The target was nicotinamide-nucleotide adenylyltransferase from Diptera, an enzyme of NAD biosynthesis. Its site combined helices, loops and part of a strand, presenting aromatic and aliphatic side chains alongside polar groups and accessible backbone.

Target sequence: MRLILIACGTFSPPTLMHLRMFEIARNHLMERGASEVIGGIMSPVHDAQRKPGLVAGTHRLAMLRLALRTSNWIRVSDWELQQPQWTPTVEVLQYHKDCINNVMKEKVEGRRDSVLPEWLPAEVTQREDEVHVRFLAGADLLATFADPQLWTNEEVETMCSYGLVVISRFGSNPEKFIFESDVLSKYSRNIELVTNWSTNNLSSTLVRRLLKRGQSVKYLLDDDVIEYIKKFNLYNC

Starting binder, a 115-residue nanobody (VHH): QLQLVESGGGLVQAGGSMRLSCAASRNIDGYLFGWHRQAPGKQRELVAKIVGGDTYYADSVKGRFTISRDNTKNTVYLQMNSLKVEDTAVYYCAAAHNEFSPLYWGQGTQVTVSS

Co-folded model of the target and the binder:
Amino acid sequence: MRLILIACGTFSPPTLMHLRMFEIARNHLMERGASEVIGGIMSPVHDAQRKPGLVAGTHRLAMLRLALRTSNWIRVSDWELQQPQWTPTVEVLQYHKDCINNVMKEKVEGRRDSVLPEWLPAEVTQREDEVHVRFLAGADLLATFADPQLWTNEEVETMCSYGLVVISRFGSNPEKFIFESDVLSKYSRNIELVTNWSTNNLSSTLVRRLLKRGQSVKYLLDDDVIEYIKKFNLYNC
Amino acid sequence: QLQLVESGGGLVQAGGSMRLSCAASRNIDGYLFGWHRQAPGKQRELVAKIVGGDTYYADSVKGRFTISRDNTKNTVYLQMNSLKVEDTAVYYCAAAHNEFSPLYWGQGTQVTVSS
Repeated sequence: MRLILIACGTFSPPTLMHLRMFEIARNHLMERGASEVIGGIMSPVHDAQRKPGLVAGTHRLAMLRLALRTSNWIRVSDWELQQPQWTPTVEVLQYHKDCINNVMKEKVEGRRDSVLPEWLPAEVTQREDEVHVRFLAGADLLATFADPQLWTNEEVETMCSYGLVVISRFGSNPEKFIFESDVLSKYSRNIELVTNWSTNNLSSTLVRRLLKRGQSVKYLLDDDVIEYIKKFNLYNC
Repeated sequence: QLQLVESGGGLVQAGGSMRLSCAASRNIDGYLFGWHRQAPGKQRELVAKIVGGDTYYADSVKGRFTISRDNTKNTVYLQMNSLKVEDTAVYYCAAAHNEFSPLYWGQGTQVTVSS
């Protein structure tokens, strides 16, 4: 089967670890031999998700495009940024899944009614085998599913229904979280665990803290993203 | 299940003020909250959102509306000042456990601003 990985996040700024997560996931999935990863989608969250230090979606989108200039398979979707309503991640996943299903349905029916979105590789329509979306996330998300103050069982089931690819840090124990949760155990076949053996604590929050202190973020971000930040004086507080 | 009940809507003259309340059926600590509105013939739109202590406002209401929460009363408020006829809509309270999960919606309360 063919897979498209989707990650949702602030990307303020996008870091090399965000990009690494896609590469780690693809390496793992293709080594198993059952799946072909044909694309990746980075979907920045709406401006309504703003926190102190979060820059406008137009800047985050521009930085994502710069960070992805040399990628031949990871693309940006701006659909959430265009929405007038509060759009939870589950609705972002549903939109992209529905869009792919419609494109494949038109292909089978011999129609060309829809323009391909820029985040969908054009070669997807050159073959007839199915394309599935998988949600790419860090292990921190998986750990939250066990907390009933954050999730009902029905909400966890909904997220698991999209299929999860979970990047865990070396030294964490995500298998234990699944084993100890009845709902996660029920959906364990929907969860692909991938260990990142070269872990670090790189995050947008760490990067923003370094920038505020006037410290170097070289080798944490793409060079063109660093120059963009300087050009627009982003994250200066 | 979390249930949300809006109150405080009604008729107000342009330039007036109104405060909407959203009572939650359980402890709301940790929840994300938003107020939406839907004017006749238009899409439902996000008006204000509160996440912890951080707030967001649509450009059309910035400086006039204030979202706040009182966790001891399990209640979220929308203070609406300098009301305009364009603010006439059904106002809905919405909540989520987190940014990933589906929204819980109230039933809505009508706000009508007369000229």

All structures and binding outcomes here were computed predictions, and none was measured in an assay. Residues are numbered sequentially along each chain, not by an antibody scheme.

In the starting model, binder L32, H36, L46, K49, A94, A96 and L103 surrounded target W86. The binder's CDR3 loop also paired with the backbone of target T89 and V90 and reached target L150, W151 and E155.

## Mutant 1: H97K

The predicted binding outcome for H97K, compared with the starting design, was a loss. In CDR3, H97 had rested against target L150 and W151 and hydrogen-bonded to the L150 backbone and to E155. Lysine could in principle pair with that glutamate, but the mutant could not be placed reliably. Its flexible chain may have been a poor substitute for a flat ring that both packed and hydrogen-bonded.

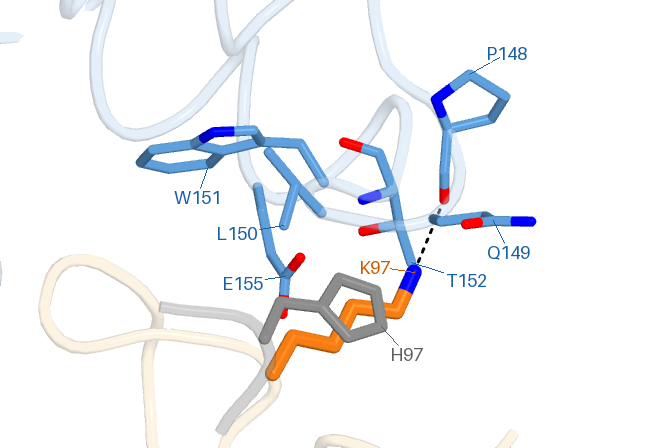
Binder swap H97K, with the old side chain in gray, the new one in orange, and target residues including L150, W151 and E155 in blue. Here and below, any dashes link polar atoms that lie close in one sampled model; only those that persist from model to model count as bonds in the text.

## Mutant 2: N98M

Next came N98M, which sharply lowered predicted affinity relative to the starting design. This CDR3 asparagine had hydrogen-bonded to the backbone of target L150 and lain against W151. No trustworthy pose emerged with methionine, which lacks the amide and probably could not replace that polar link.

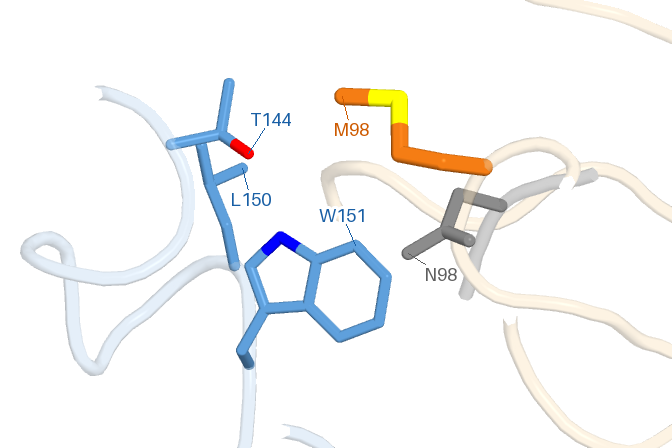
Binder swap N98M beside target T144, L150 and W151.

## Mutant 3: A96F

After A96F, the binder showed a large loss in predicted affinity against the starting design. A96, in CDR3, had set its methyl group against target W86. The mutant's binding mode was uncertain, but a phenyl ring likely overfilled a space already lined by other binder side chains.

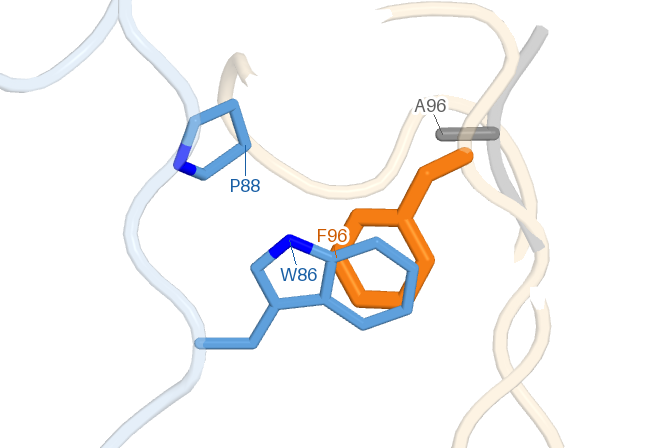
Binder swap A96F, laid onto the earlier design's pose, with target W86 and P88.

## Mutant 4: L32M

What L32M did to this binder was raise its predicted affinity greatly. This CDR1 position packed against target W86 both before and after, so the contacts alone did not explain the gain. Unbranched, flexible methionine may have fitted the indole ring more closely. L32M was carried forward.

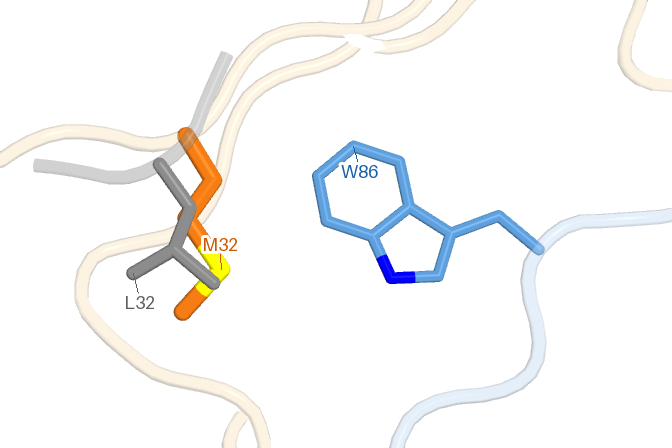
Binder swap L32M next to target W86.

## Mutant 5: H97K

With the L32M design as the point of comparison, the computed outcome for H97K was a large loss. Binder H97 had contacted target L150 and E155 and hydrogen-bonded to the latter. Lysine again left the complex without a dependable pose, suggesting that the improvement in CDR1 had not made the histidine dispensable.

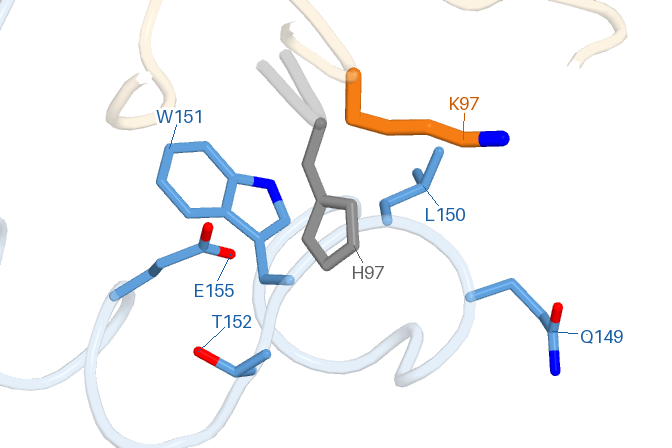
Binder swap H97K near target Q149, L150, W151 and E155.

## Mutant 6: L103Y

The next swap was L103Y. Relative to the best design so far, modelled affinity was much lower. L103, in CDR3, had made nonpolar contact with target W86 and P88. The mutant could not be positioned with confidence, perhaps because a longer, rigid side chain with a polar tip did not fit where leucine had.

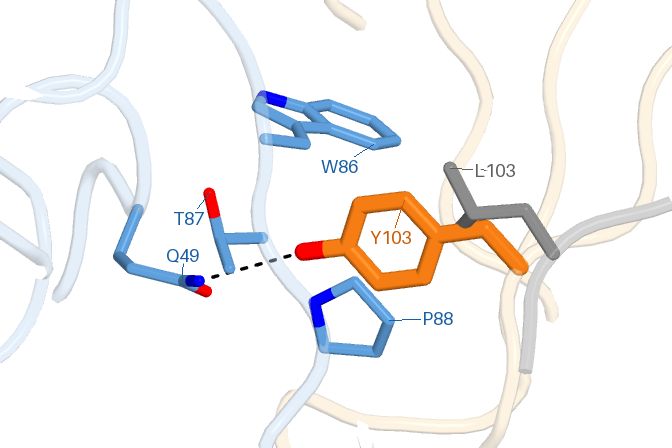
Binder swap L103Y with target Q49, W86, T87 and P88.

## Mutant 7: N98K/S101G

After N98K/S101G, predicted affinity fell far below that of the best design so far. In CDR3, N98 had bonded to the backbone of target L150 and touched W151, while binder S101 had leaned on target E155. No reliable complex was obtained. Losing the asparagine amide may have hurt, as with N98M, and glycine may have loosened the loop, but the effects could not be separated.

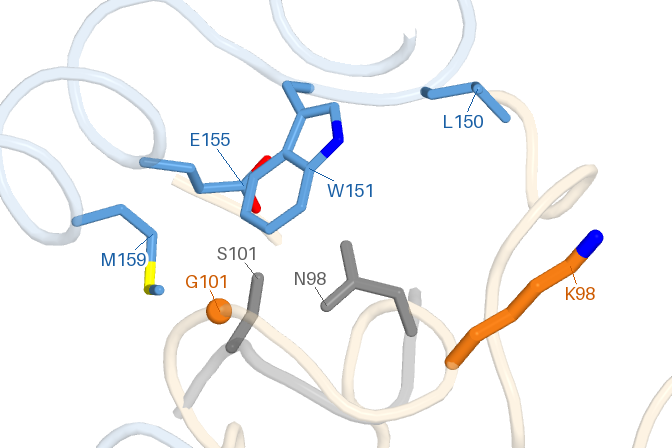
Binder swaps N98K/S101G with target L150, W151, E155 and M159.

## Mutant 8: F100Y

The effect of F100Y was to raise predicted affinity over the best design so far. Like phenylalanine, this CDR3 tyrosine sat among target T89, F135, L141, W151 and M159 and kept a backbone-to-backbone hydrogen bond with target V90. Elsewhere, binder Y104 lost its hydrogen bond to target E155.

The largely hydrophobic pocket appeared to suit either aromatic ring. No hydrogen bond was seen for the added hydroxyl, leaving the gain unexplained by the contacts. F100Y was kept alongside L32M.

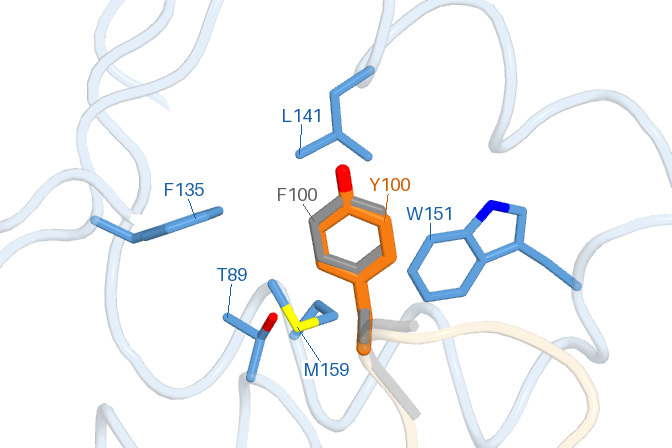
Binder swap F100Y among target T89, F135, L141, W151 and M159.

## Mutant 9: H97K/E99P

The predicted outcome for H97K/E99P, set against the L32M/F100Y design, was a large loss. Binder K97 kept histidine's packing partners and its bond to the backbone of target Q149. It added packing on Q149 and a bond to the backbone of target P148, but lost the hydrogen bond to target E155.

Also in CDR3, P99 retained backbone bonding with target T89 but gave up glutamate's contact with target Q49 and hydrogen bond to W86. Binder K49, T55 and Y56 lost contacts with target A48, R50 and D47, respectively. Proline's rigidity may have shifted the binder, although either swap could have contributed.

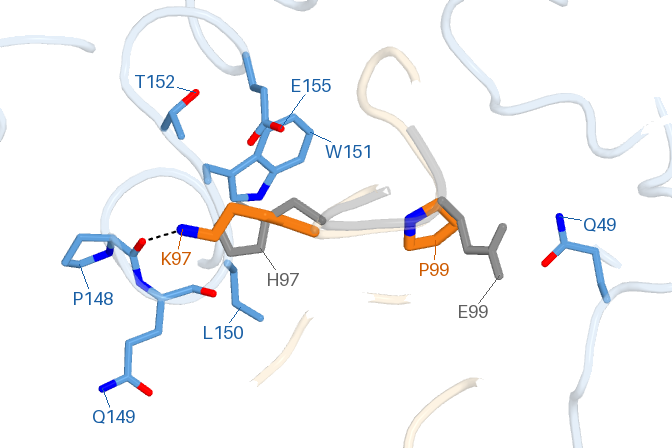
Binder swaps H97K/E99P with target Q49, P148, Q149, L150, W151 and E155.

## Mutant 10: H97K

Then came H97K alone, which lowered expected affinity relative to the best design so far. Lysine still lay against target L150 and W151, and bonded to the backbone of target P148 instead of Q149. It no longer packed against or hydrogen-bonded to target E155. Binder Y104 regained its bond to that glutamate, while binder T55 and Y56 lost contacts around target D47 and R50.

Histidine thus seemed better shaped to bridge the target's loop and E155. The steeper loss in mutant 9 suggested that E99P had carried an additional cost there.

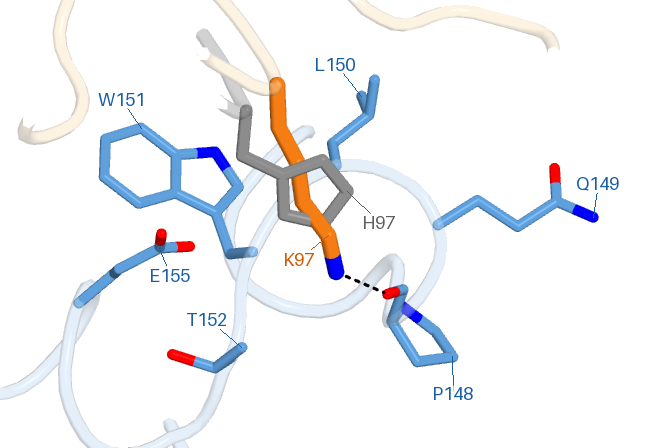
Binder swap H97K beside target P148, Q149, L150, W151 and E155.

## Mutant 11: Y56V

After Y56V, the binder showed much weaker predicted binding than the best design so far. In CDR2, Y56 had spread across target D47, A48 and R50, whereas valine only grazed A48. Binder L46 also lost its packing against target Q85 and W86, as did binder K49 against target A48. Valine was probably too short to replace the broad ring and keep this flank seated.

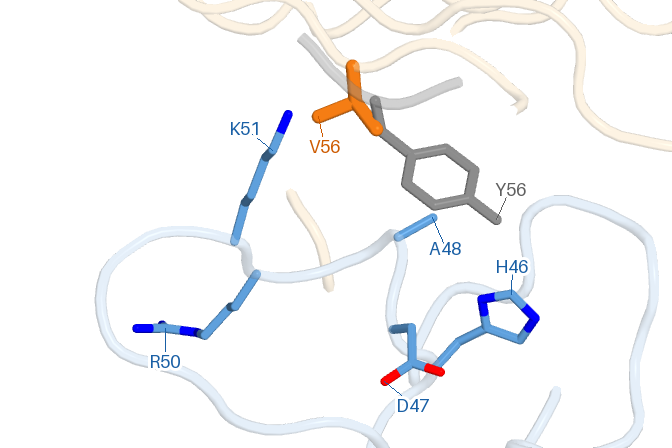
Binder swap Y56V near target D47, A48 and R50.

## Mutant 12: Y100E

What Y100E did to the best design so far was cut its predicted affinity steeply. Tyrosine had occupied the pocket formed by target T89, F135, L141, W151 and M159, and glutamate yielded no convincing pose. Removing the ring and burying a charge among mostly nonpolar groups were both likely to be costly.

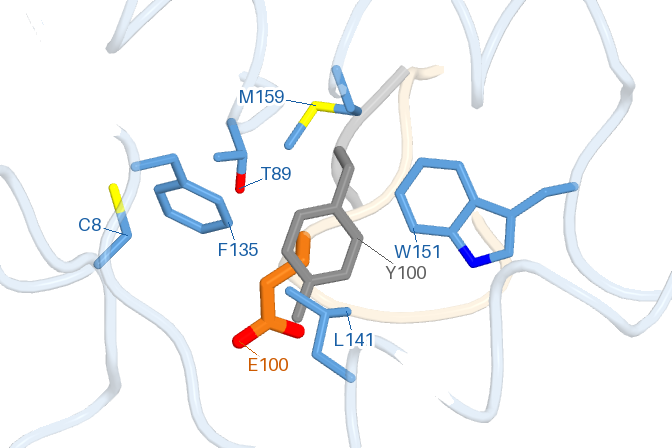
Binder swap Y100E with target T89, F135, L141, W151 and M159.

## Mutant 13: V51D/Y104F

The computed binding outcome for V51D/Y104F, compared with the best design so far, was a gain. Position 51, in CDR2, made no persistent target contact as either residue. In CDR3, Y104 had only brushed target E155, and F104 had no stable contact. Binder K49 lost a hydrogen bond to the backbone of target A48.

These contacts did not account for the improvement. An indirect effect on loop shape was possible, but neither swap could be credited alone. Both were carried forward.

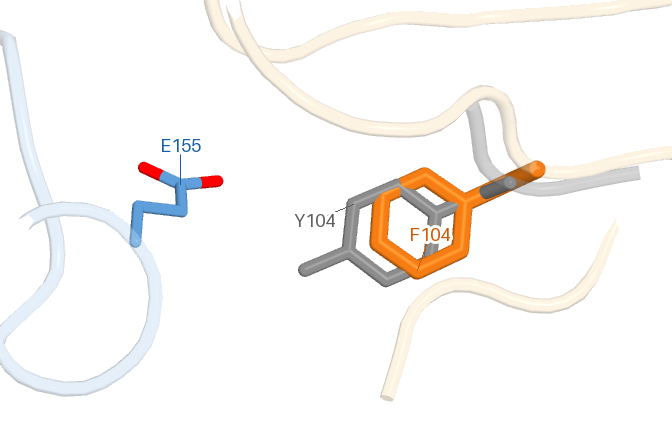
Binder swap Y104F near target E155.

## Mutant 14: P102R

P102R followed. Relative to the best design so far, predicted affinity was greatly lowered. P102, in CDR3, had packed against target V90, and the arginine mutant had no well-defined placement. Proline may have supplied both a compact nonpolar surface and a backbone constraint that long, charged arginine could not.

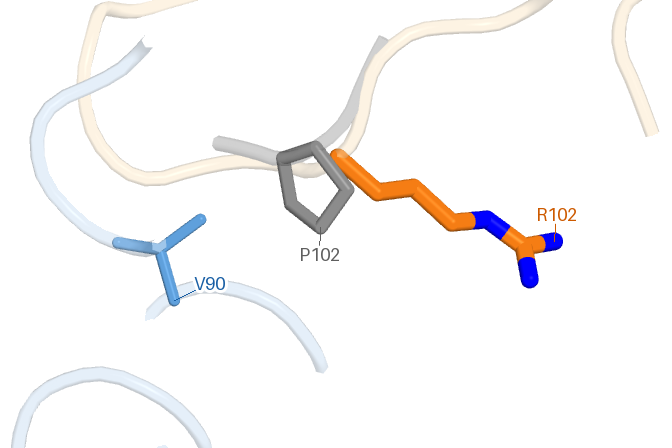
Binder swap P102R, laid onto the earlier design's pose, beside target V90.

## Mutant 15: F33Y/Y100F

After F33Y/Y100F, the binder showed a large loss in modelled affinity against the best design so far. Position 33, in CDR1, only skimmed target W86 with either ring. Binder F100 kept tyrosine's pocket contacts and backbone bond, and binder S101 gained a hydrogen bond to target E155, so the contacts offered no clear cause. The result agreed with the preference for tyrosine in mutant 8, but the share due to F33Y remained unknown.

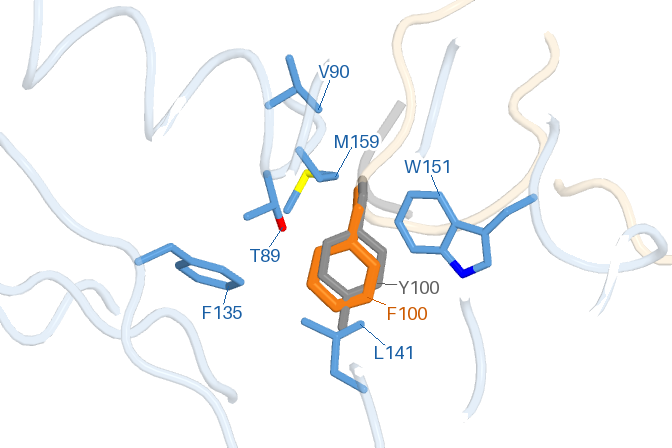
Binder swap Y100F among target T89, V90, F135, L141, W151 and M159.

## The resulting design

The best design overall carried L32M/V51D/F100Y/Y104F. It was predicted to bind far better than the start, with a confidently modelled interface.

Final sequence: QLQLVESGGGLVQAGGSMRLSCAASRNIDGYMFGWHRQAPGKQRELVAKIDGGDTYYADSVKGRFTISRDNTKNTVYLQMNSLKVEDTAVYYCAAAHNEYSPLFWGQGTQVTVSS

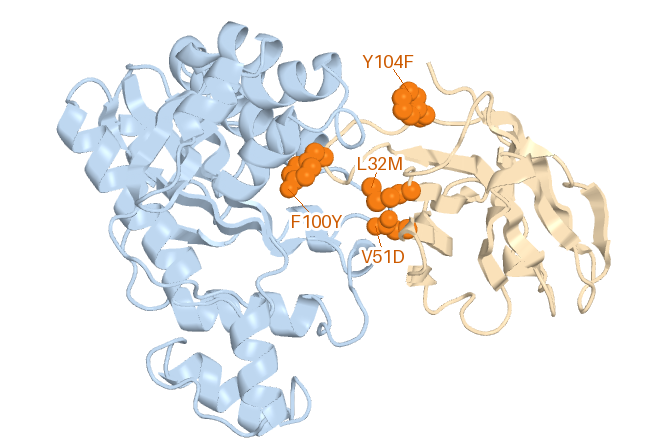
The whole final complex, with the target in pale blue, the binder in pale orange and the side chains of L32M/V51D/F100Y/Y104F as orange spheres.

The predictions favored a binder that enclosed target W86 snugly, with methionine at 32, a small side chain at 96 and leucine at 103, accompanied by framework H36 and L46. They also favored an aromatic ring at binder position 100, preferably tyrosine, in the pocket around target F135 and W151, with the CDR3 backbone paired to target T89 and V90.

Around these anchors, the preferred binder residues were compact, polar H97 and N98 for hydrogen bonding to target Q149, L150 and E155, proline at 102 against target V90, and a broad ring at 56 over target D47 and A48. V51D/Y104F was favored only as a pair, with no steady contact of its own.

The changes to avoid, by these predictions, were bulky rings at binder positions 96 and 103, lysine at 97, methionine at 98, glutamate at 100, arginine at 102 and a short side chain such as valine at 56, along with the pairs N98K/S101G, H97K/E99P and F33Y/Y100F.